A binder to this site on 3-deoxy-manno-octulosonate cytidylyltransferase from Chitinophagaceae faced a mixed chemical surface, where acidic side chains lay among aliphatic groups, polar residues and accessible backbone. Covering such a surface displaces water from polar and nonpolar groups alike.

Target sequence: MRIAAMIPARYGSTRFPGKMLASIAGKPLIIRTYENILATGLFSEVFVVTDDNRIEEAVVSLGGKVLRSKKEHECGTDRIAEVANDIDADIIINVQGDEPFLSKEPLERLIHLFDEGNVQAASLVEVLIDADAINDPNKVKVALNPDNYAIYFSRSPIPYHRDKNITPQYYKHIGIYAFRKDALLKFASWEQTPLEKAEQLECNRFIENGMPIKMAVTDHNTIAVDTPDDLGKAEEWFKANMSNQ

Starting minibinder, 92 residues: SESAENIKHLFENIKENEIDPAEKRAKIRSLVFAMAKRKEVAEAMIEYFEEKGLDDLKEALEELVEAKEEGDEKKLEEAKDKLREALEEFLQ

A model of the two together, with the target as the first chain:
């Protein structure tokens, strides 16, 4: 089974323009992510997917592989789908470019879901217990059925906690996706759906079109770079843990 | 506190749930990682595990908290291994 990782990267970012090219201990953020994903050994191919010449030049100059997207896209999944026919892969994993130190274990759990031959699309969740996090609209909550298929994704707390004698289980979506190629292409063929637009959550396109998305429970213990301050934290972590590389 | 009490209930609910043992271990593992993100929650759950005689889970949570506070990836991997072993014994 051939598994490809695709790392969407764009120059524009609301909170940190050009963040993919910002340095962590002498290498661009996107390069740190690319090298970390390569080092897992899980993938036959790893690609950065971008429409930006500067990002492409940085990746290629350090020996990395790039696929060019040509269209503006509402989400990274649509960008990955644009170039999916250019690769020879059975499973495509969409990895976030701004998590440069993602561990191997979440990716292994995600891949393992495809041992079940009927799984077409998958993603990850972690258990969420903090009341502030449960109420934070920037932390996506996922309701799961008993077989760990997603029922709905929301920026609101789901489920509603009505009976205080019951402790409901909350899950946070981890935005790493895996697809069989035809499922990815089918996703991209659909228009944005009403709940997808209302929530600004691409995964609701699956729900609203009736394509199951299987979830694995894992831990997500990594640094995400969304702001210049996060970049500083990432550099400190790298120097403490990875500086002899 | 109320937060720690809710987490105790969640732990017991997962433990008592009639689901596949491997899935139960994954859920408890993820819950223990969530506990470790907040020191006051971790301290309450360490006391709870000690009270319940769950010494291996107690030690795994202690090591996970220490590894996270130090930012030491080697210690973190060791704590993860200890947690895996504790969960395999606990849920047998």
């Amino acid at each position: 089974m051939r598994i490809a990782a695709m790392i969407p990267a764009r120059y524009g970012s609301t909170r940190f323009p050009g963040k993919m090219l910002a340095s962590i201990a002498g290498k661009p953020l996107i390069i740190r992510t690319y090298e970390n994903i390569l080092a897992t050994g899980l993938f036959s191919e790893v690609f950065v997917v971008t429409d930006d010449n500067r990002i492409e030049e940085a990746v290629v100059s350090l020996g990395g592989k790039v696929l060019r997207s040509k269209k503006e896209h509402e989400c990274g999944t649509d960008r990955i789908a644009e170039v999916a026919n250019d690769i020879d892969a059975d499973i495509i994993i969409n990895v976030q470019g701004d998590e440069p130190f993602l561990s191997k274990e979440p990716l292994e759990r995600l891949i393992h879901l495809f041992d079940e031959g009927n799984v077409q699309a998958a993603s990850l969740v972690e258990v969420l217990i903090d009341a502030d996090a449960i109420n934070d609209p920037n932390k996506v909550k996922v309701a799961l059925n008993p077989d760990n298929y997603a029922i709905y994704f929301s920026r609101s707390p789901i489920p509603y906690h009505r009976d205080k004698n019951i402790t409901p289980q909350y899950y946070k979506h981890i935005g790493i996706y895996a697809f069989r190629k035809d499922a990815l292409l089918k996703f991209a063929s659909w228009e944005q759906t009403p709940l997808e637009k209302a929530e600004q959550l691409e995964c609701n396109r699956f729900i609203e079109n009736g394509m199951p998305i299987k979830m694995a429970v894992t831990d997500h213990n990594t640094i995400a770079v969304d702001t210049p301050d996060d970049l500083g934290k990432a550099e400190e972590w790298f120097k403490a843990n990875m500086s002899n590389q | 506190s109320e937060s720690a009490e809710n987490i105790k209930h969640l732990f017991e609910n997962i433990k008592e749930n009639e689901i596949d043992p491997a899935e139960k271990r994954a859920k408890i593992r993820s819950l223990v990682f969530a506990m470790a993100k907040r020191k006051e929650v971790a301290e309450a759950m360490i006391e709870y595990f000690e009270e319940k005689g769950l010494d291996d889970l107690k030690e795994a949570l202690e090591e996970l908290v220490e590894a996270k506070e130090e930012g030491d990836e080697k210690k973190l991997e060791e704590a993860k291994d200890k947690l895996r072993e504790a969960l395999e014994e606990f849920l047998q």

All structures and binding outcomes below were predicted computationally, and none was measured. Each round made one or two substitutions in the working design, the best binder up to that point, and was compared with it.

In round 1, S30I was expected to hurt binding. Ser30, in the binder's second helix, had hydrogen-bonded to the backbone of target Val127 and Thr218. Isoleucine has no hydroxyl to make those bonds, which may have been why, in this sequence context, the variant could not be placed reliably on the target.

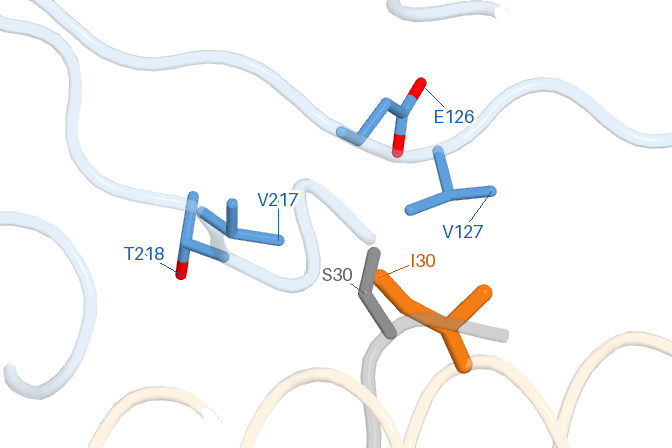
S30I near target Glu126, Val127, Val217 and Thr218, with the old side chain in gray, the new one in orange and target residues in blue. Throughout, dashed lines are the polar contacts of just the one model drawn; the text counts only contacts that most of the models share.

Round 2 combined R29L and M35P, a pair expected to hurt severely. Binder Arg29 had formed salt bridges with target Glu105 and Asp219, whereas Met35 only grazed target Ile129. No dependable binding pose remained. Either the lost charge pairing or a proline disrupting helix 2 could have been responsible.

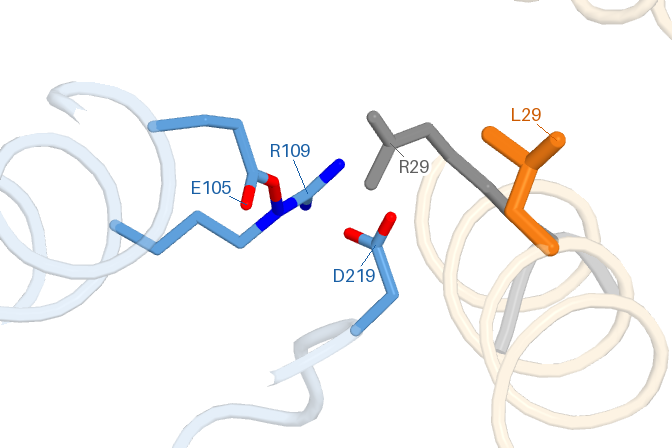
R29L beside target Glu105, Arg109 and Asp219.

F33R, in round 3, was expected to help greatly. The phenylalanine in helix 2 had rested against target Asp219, whereas arginine formed salt bridges with target Glu126 and Asp219 and lay against Asn221. A cation plausibly suited these carboxylates better than an aromatic ring did. The binder also shifted, so that its Ser3 hydrogen-bonded to target Asp130 and its Asn6 to the backbone of target Ile129, while its Ser30 left target Val127. This variant became the working design.

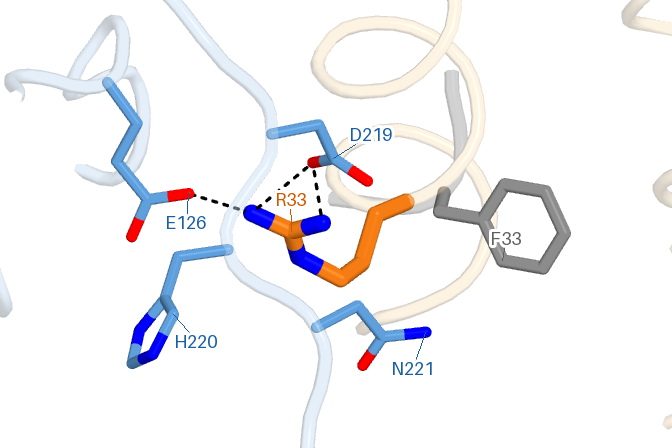
F33R among target Glu126, Asp219, His220 and Asn221, with the old binder overlaid on the new pose.

Round 4 paired E23Y with S30N, and together they were expected to hurt. Tyrosine at binder position 23 gave up a hydrogen bond to target Asn148 and lay against target Ala216 and Val217. Asparagine exchanged the serine's bond to target Asp219 for one to the Val127 backbone. The new contacts apparently did not repay the losses, although neither substitution could be blamed individually.

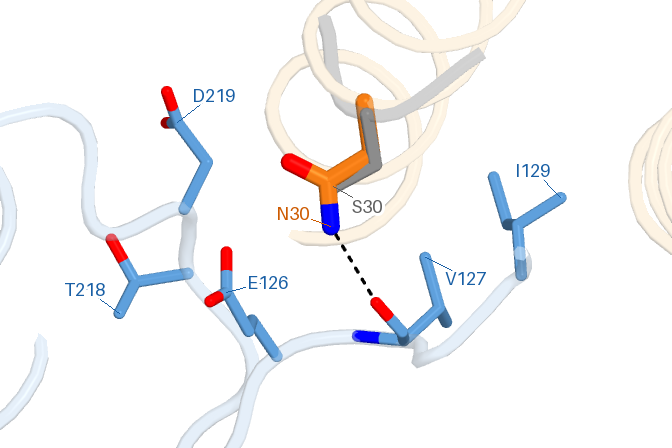
S30N with target Glu126, Val127, Ile129, Thr218 and Asp219.

The substitution in round 5, A26Y, was expected to hurt. Ala26 in binder helix 2 had touched target Thr218, and tyrosine extended to Glu105, Arg109, Val217 and Asp219 as well, hydrogen-bonding to Glu105. However, binder Arg29 lost its packing against target Asp219, and binder Ser30 lost its hydrogen bond there. The ring may have crowded its neighbors out of position.

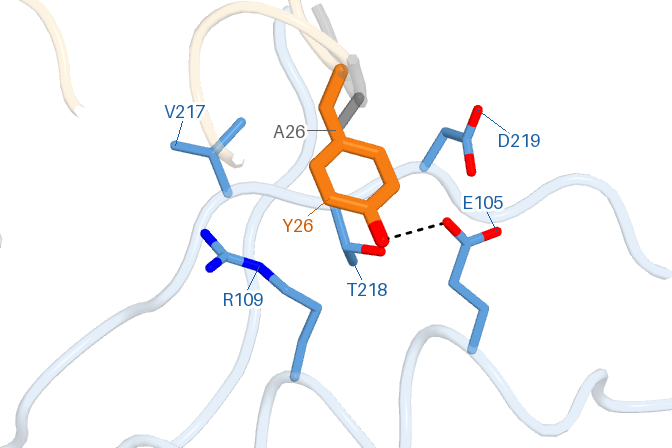
A26Y facing target Glu105, Arg109, Val217, Thr218 and Asp219.

Round 6 introduced S30Q, which was expected to hurt. Glutamine hydrogen-bonded to target Glu126 and the Val127 backbone instead of Asp219. Elsewhere, binder Glu23 lost its bond to target Asn148, and binder Arg38 its salt bridges to target Asp130 and Asp132. The longer polar side chain may have changed how the helix was seated.

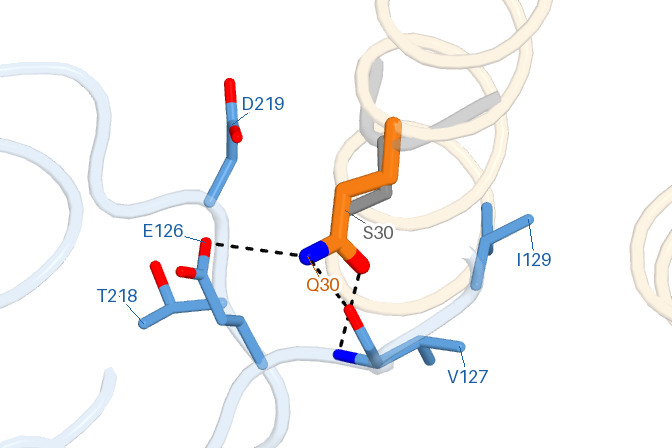
S30Q alongside target Glu126, Val127, Ile129, Thr218 and Asp219.

A22T and A26V, made together in round 7, were expected to hurt. Threonine preserved the contact with target Arg109, and valine added target Val217 to the contact with Thr218. Yet binder Lys27, Arg29 and Ser30 lost the same contacts as with A26Y. This suggested limited room at position 26, although a contribution from A22T could not be excluded.

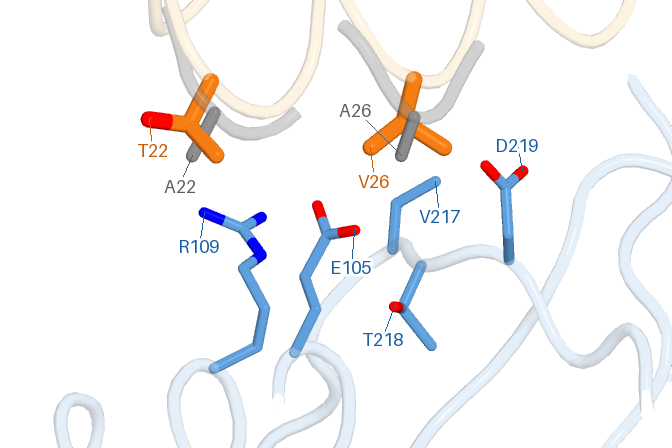
A26V and A22T near target Glu105, Arg109, Val217, Thr218 and Asp219.

In round 8, I7Y was expected to make little difference. Tyrosine in helix 1 kept the isoleucine's contact with target Ile129 and added a hydrogen bond to target Asp130, but that aspartate lost its interactions with binder Ser3 and Lys37. Gains and losses appeared to balance, and the substitution was not retained.

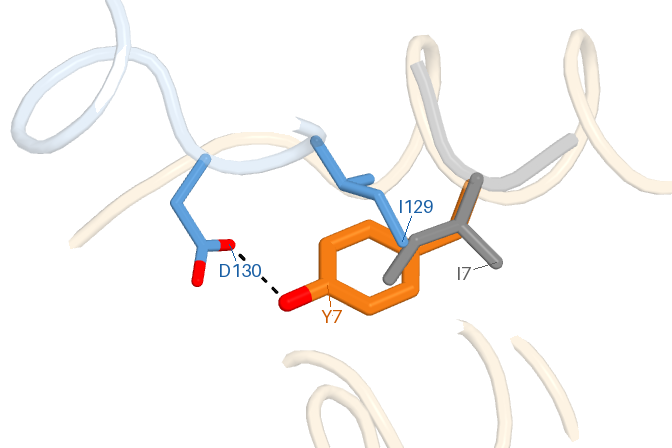
I7Y next to target Ile129 and Asp130.

Round 9 tested R38E, with an expected effect close to neutral. Arg38, in a binder loop, had paired with target Asp130 and Asp132, while glutamate made no persistent contact. Tolerance of a charge reversal suggested that these salt bridges contributed little, perhaps because water competed for them. The working design kept arginine.

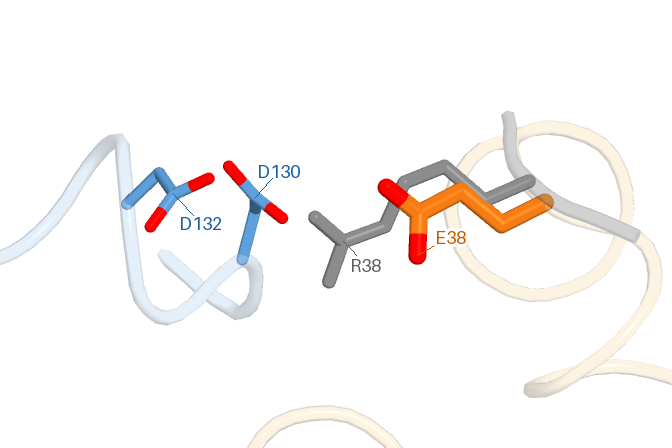
R38E with target Asp130 and Asp132.

E2W followed in round 10 and was expected to hurt. At the start of helix 1, tryptophan kept the glutamate's contact with target Ala131 and also reached Ile134. Hydrogen bonds from binder Ser3 to target Asp130 and from binder Ser30 to target Asp219 disappeared, so accommodating the indole may have cost more than its packing returned.

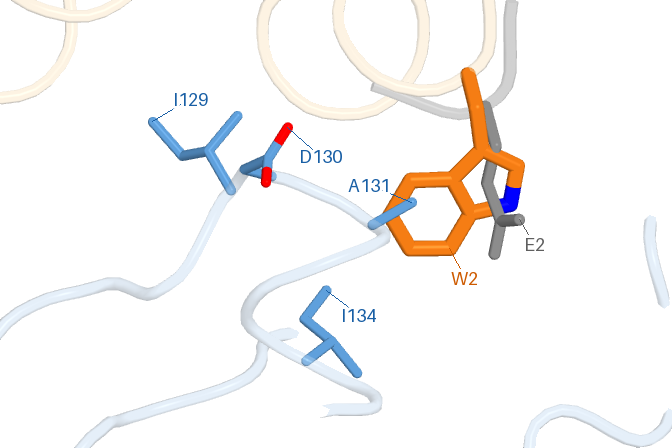
E2W beside target Ile129, Asp130, Ala131 and Ile134.

In round 11, L10Q was expected to hurt. Leu10 in binder helix 1 had nestled against target Val127 and Ile129, whereas glutamine hydrogen-bonded to target Gln169. A polar bond was probably a poor replacement for hydrophobic cover over this aliphatic patch.

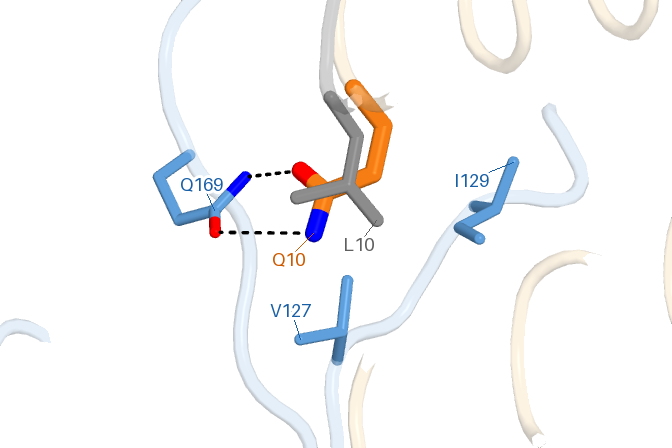
L10Q among target Val127, Ile129 and Gln169.

Round 12 made S30D, which was expected to hurt badly. The serine had hydrogen-bonded to target Asp219, and with aspartate the binder's placement became uncertain. Repulsion from target Glu126 and Asp219 was a likely cause, though there was no trustworthy pose to confirm it.

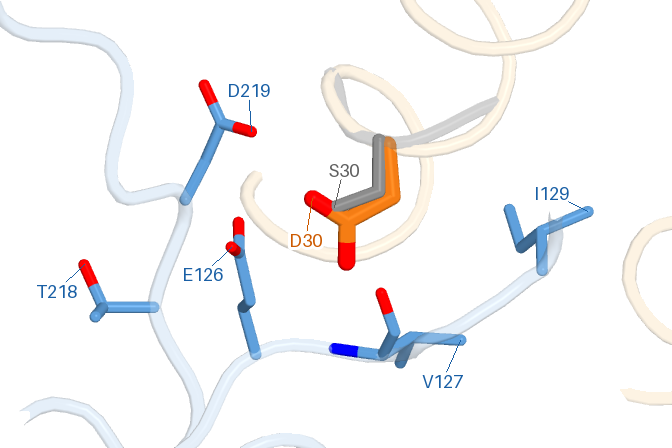
S30D near target Glu126, Val127, Ile129, Thr218 and Asp219, with the variant overlaid on the earlier design's pose.

H9Y, in round 13, was expected neither to help nor to hurt. From helix 1, both histidine and tyrosine leaned on target Thr167 and hydrogen-bonded to its backbone. The two polar aromatic side chains seemed interchangeable here, and histidine stayed.

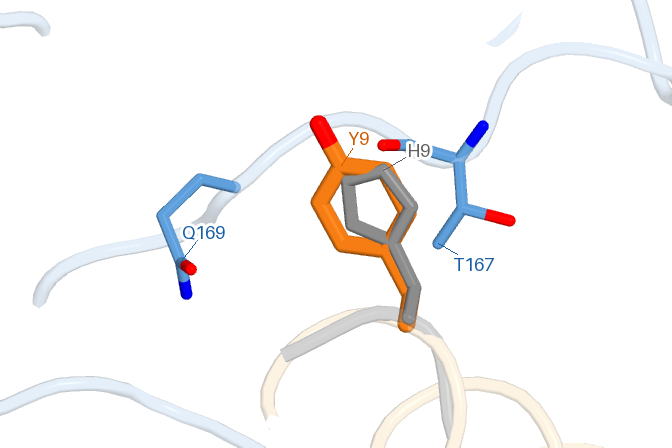
H9Y alongside target Thr167 and Gln169.

Round 14 joined K27L with S30I, and the combination was expected to help. Leucine kept the lysine's contact with target Val127 but not with Val217, while isoleucine replaced the serine's hydrogen bond with packing against target Glu126 and Asp219. A more hydrophobic face on helix 2 may have outweighed the hydrogen bonds lost here and at binder Ser3 and Glu23. S30I alone had been unfavorable in the starting design, so its effect may have depended on Leu27 or on the pose that came with Arg33. Alternatively, K27L may have supplied the whole gain. Both substitutions entered the working design.

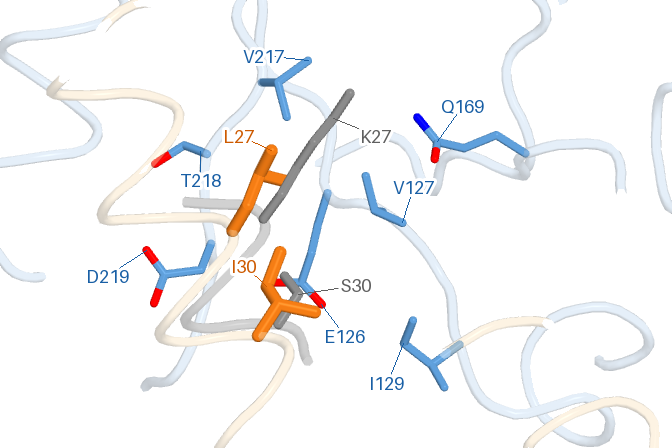
S30I and K27L with target Glu126, Val127, Ile129, Gln169, Val217, Thr218 and Asp219.

N6V and L27I, the pair in round 15, were expected to hurt. Valine still touched target Ile129 but could not reproduce the asparagine's hydrogen bond to its backbone, and binder Ser3 lost its bond to the backbone of target Ala131. Isoleucine kept target Val127 and added Val217. Weaker anchoring of helix 1 was a plausible explanation, but the substitutions were not tested separately.

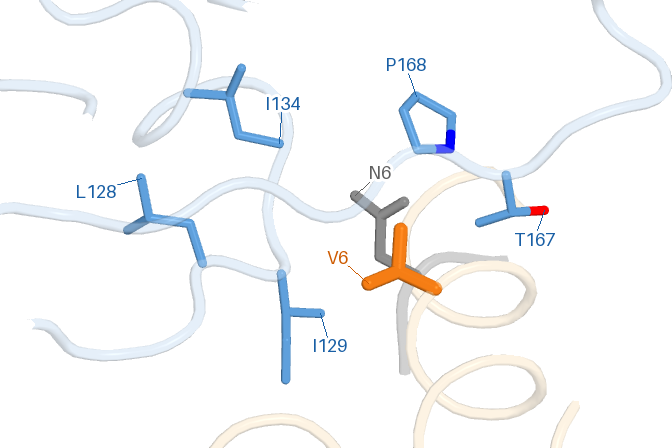
N6V near target Leu128, Ile129, Ile134, Thr167 and Pro168.

In round 16, S3A was expected to hurt greatly. Without the hydroxyl, the hydrogen bond to the backbone of target Ala131 was gone, and alanine only brushed target Ile129 and Asp130. Binder Leu10 also lost target Val127 and Ile129, and binder Leu27 lost Val127. This small polar residue therefore seemed to hold the hydrophobic contacts in register.

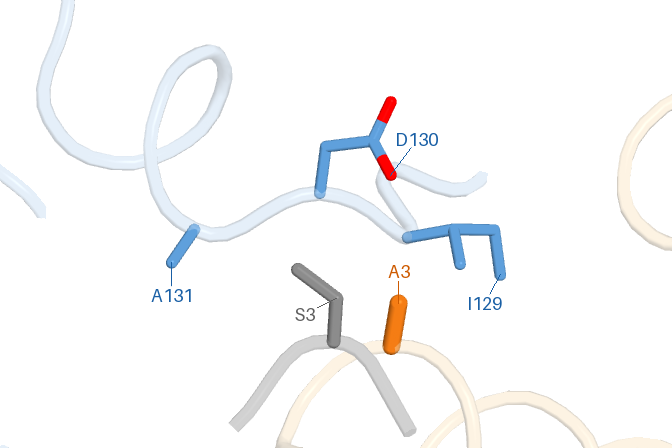
S3A beside target Ile129, Asp130 and Ala131.

Round 17 introduced I7A, which was expected to help. Isoleucine had packed against target Ile129, which alanine scarcely reached, while binder Arg33 gained packing against target Asp219. The smaller residue may have let the binder settle differently, but tyrosine had been tolerated here, and the contacts did not fully explain the gain. The substitution was kept.

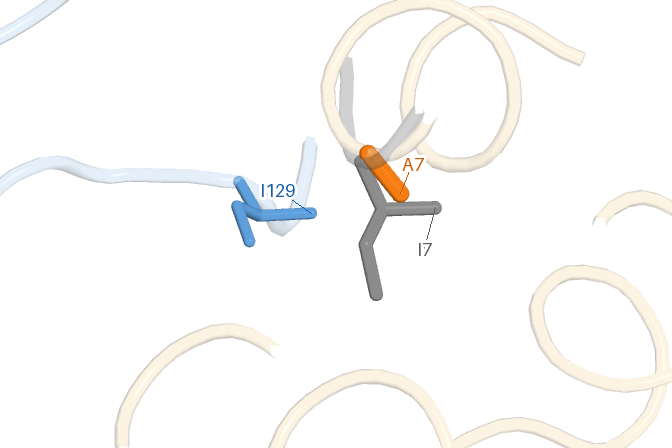
I7A next to target Ile129.

The best design overall carried I7A, K27L, S30I and F33R. It was predicted to bind far better than the starting design, and its interface was modelled with confidence.

Final sequence: SESAENAKHLFENIKENEIDPAEKRALIRILVRAMAKRKEVAEAMIEYFEEKGLDDLKEALEELVEAKEEGDEKKLEEAKDKLREALEEFLQ

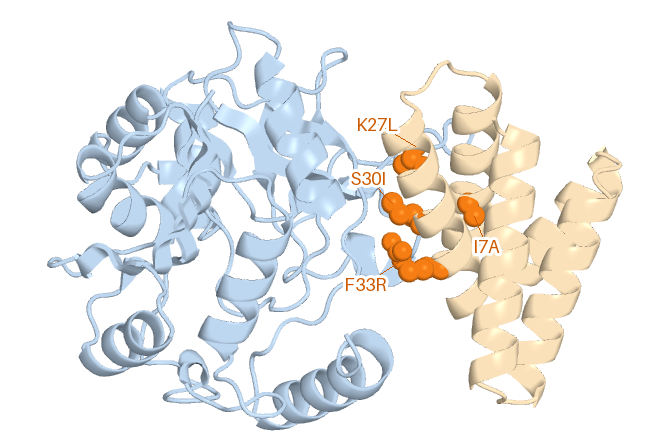
The whole final complex, with the target in pale blue, the binder in pale orange and the side chains that differ from the start as orange spheres.

Taken together, the predictions favored a binder whose first helix hydrogen-bonded to the target backbone, through Ser3 to target Ala131 and through Asn6 to target Ile129, with the clearest evidence for the serine. They favored aliphatic cover over target Val127 and Ile129, supplied by binder Leu10 and by Leu27 and Ile30 as a pair. The acidic region around target Asp219 called for positive charge, most clearly arginine at binder position 33 and probably also Arg29, which reached target Glu105. Alanine was the preferred residue among those tried at binder positions 7 and 26, whereas positions 9 and 38 tolerated the alternatives tested.

The predictions disfavored an acid or a polar amide at binder position 30, bulk at positions 2 and 26, a polar replacement for Leu10 and removal of the Ser3 hydroxyl. Proline in helix 2 was also suspect, although it was never tested alone. Added contacts were a poor guide to predicted binding when they came at the expense of interactions already in place.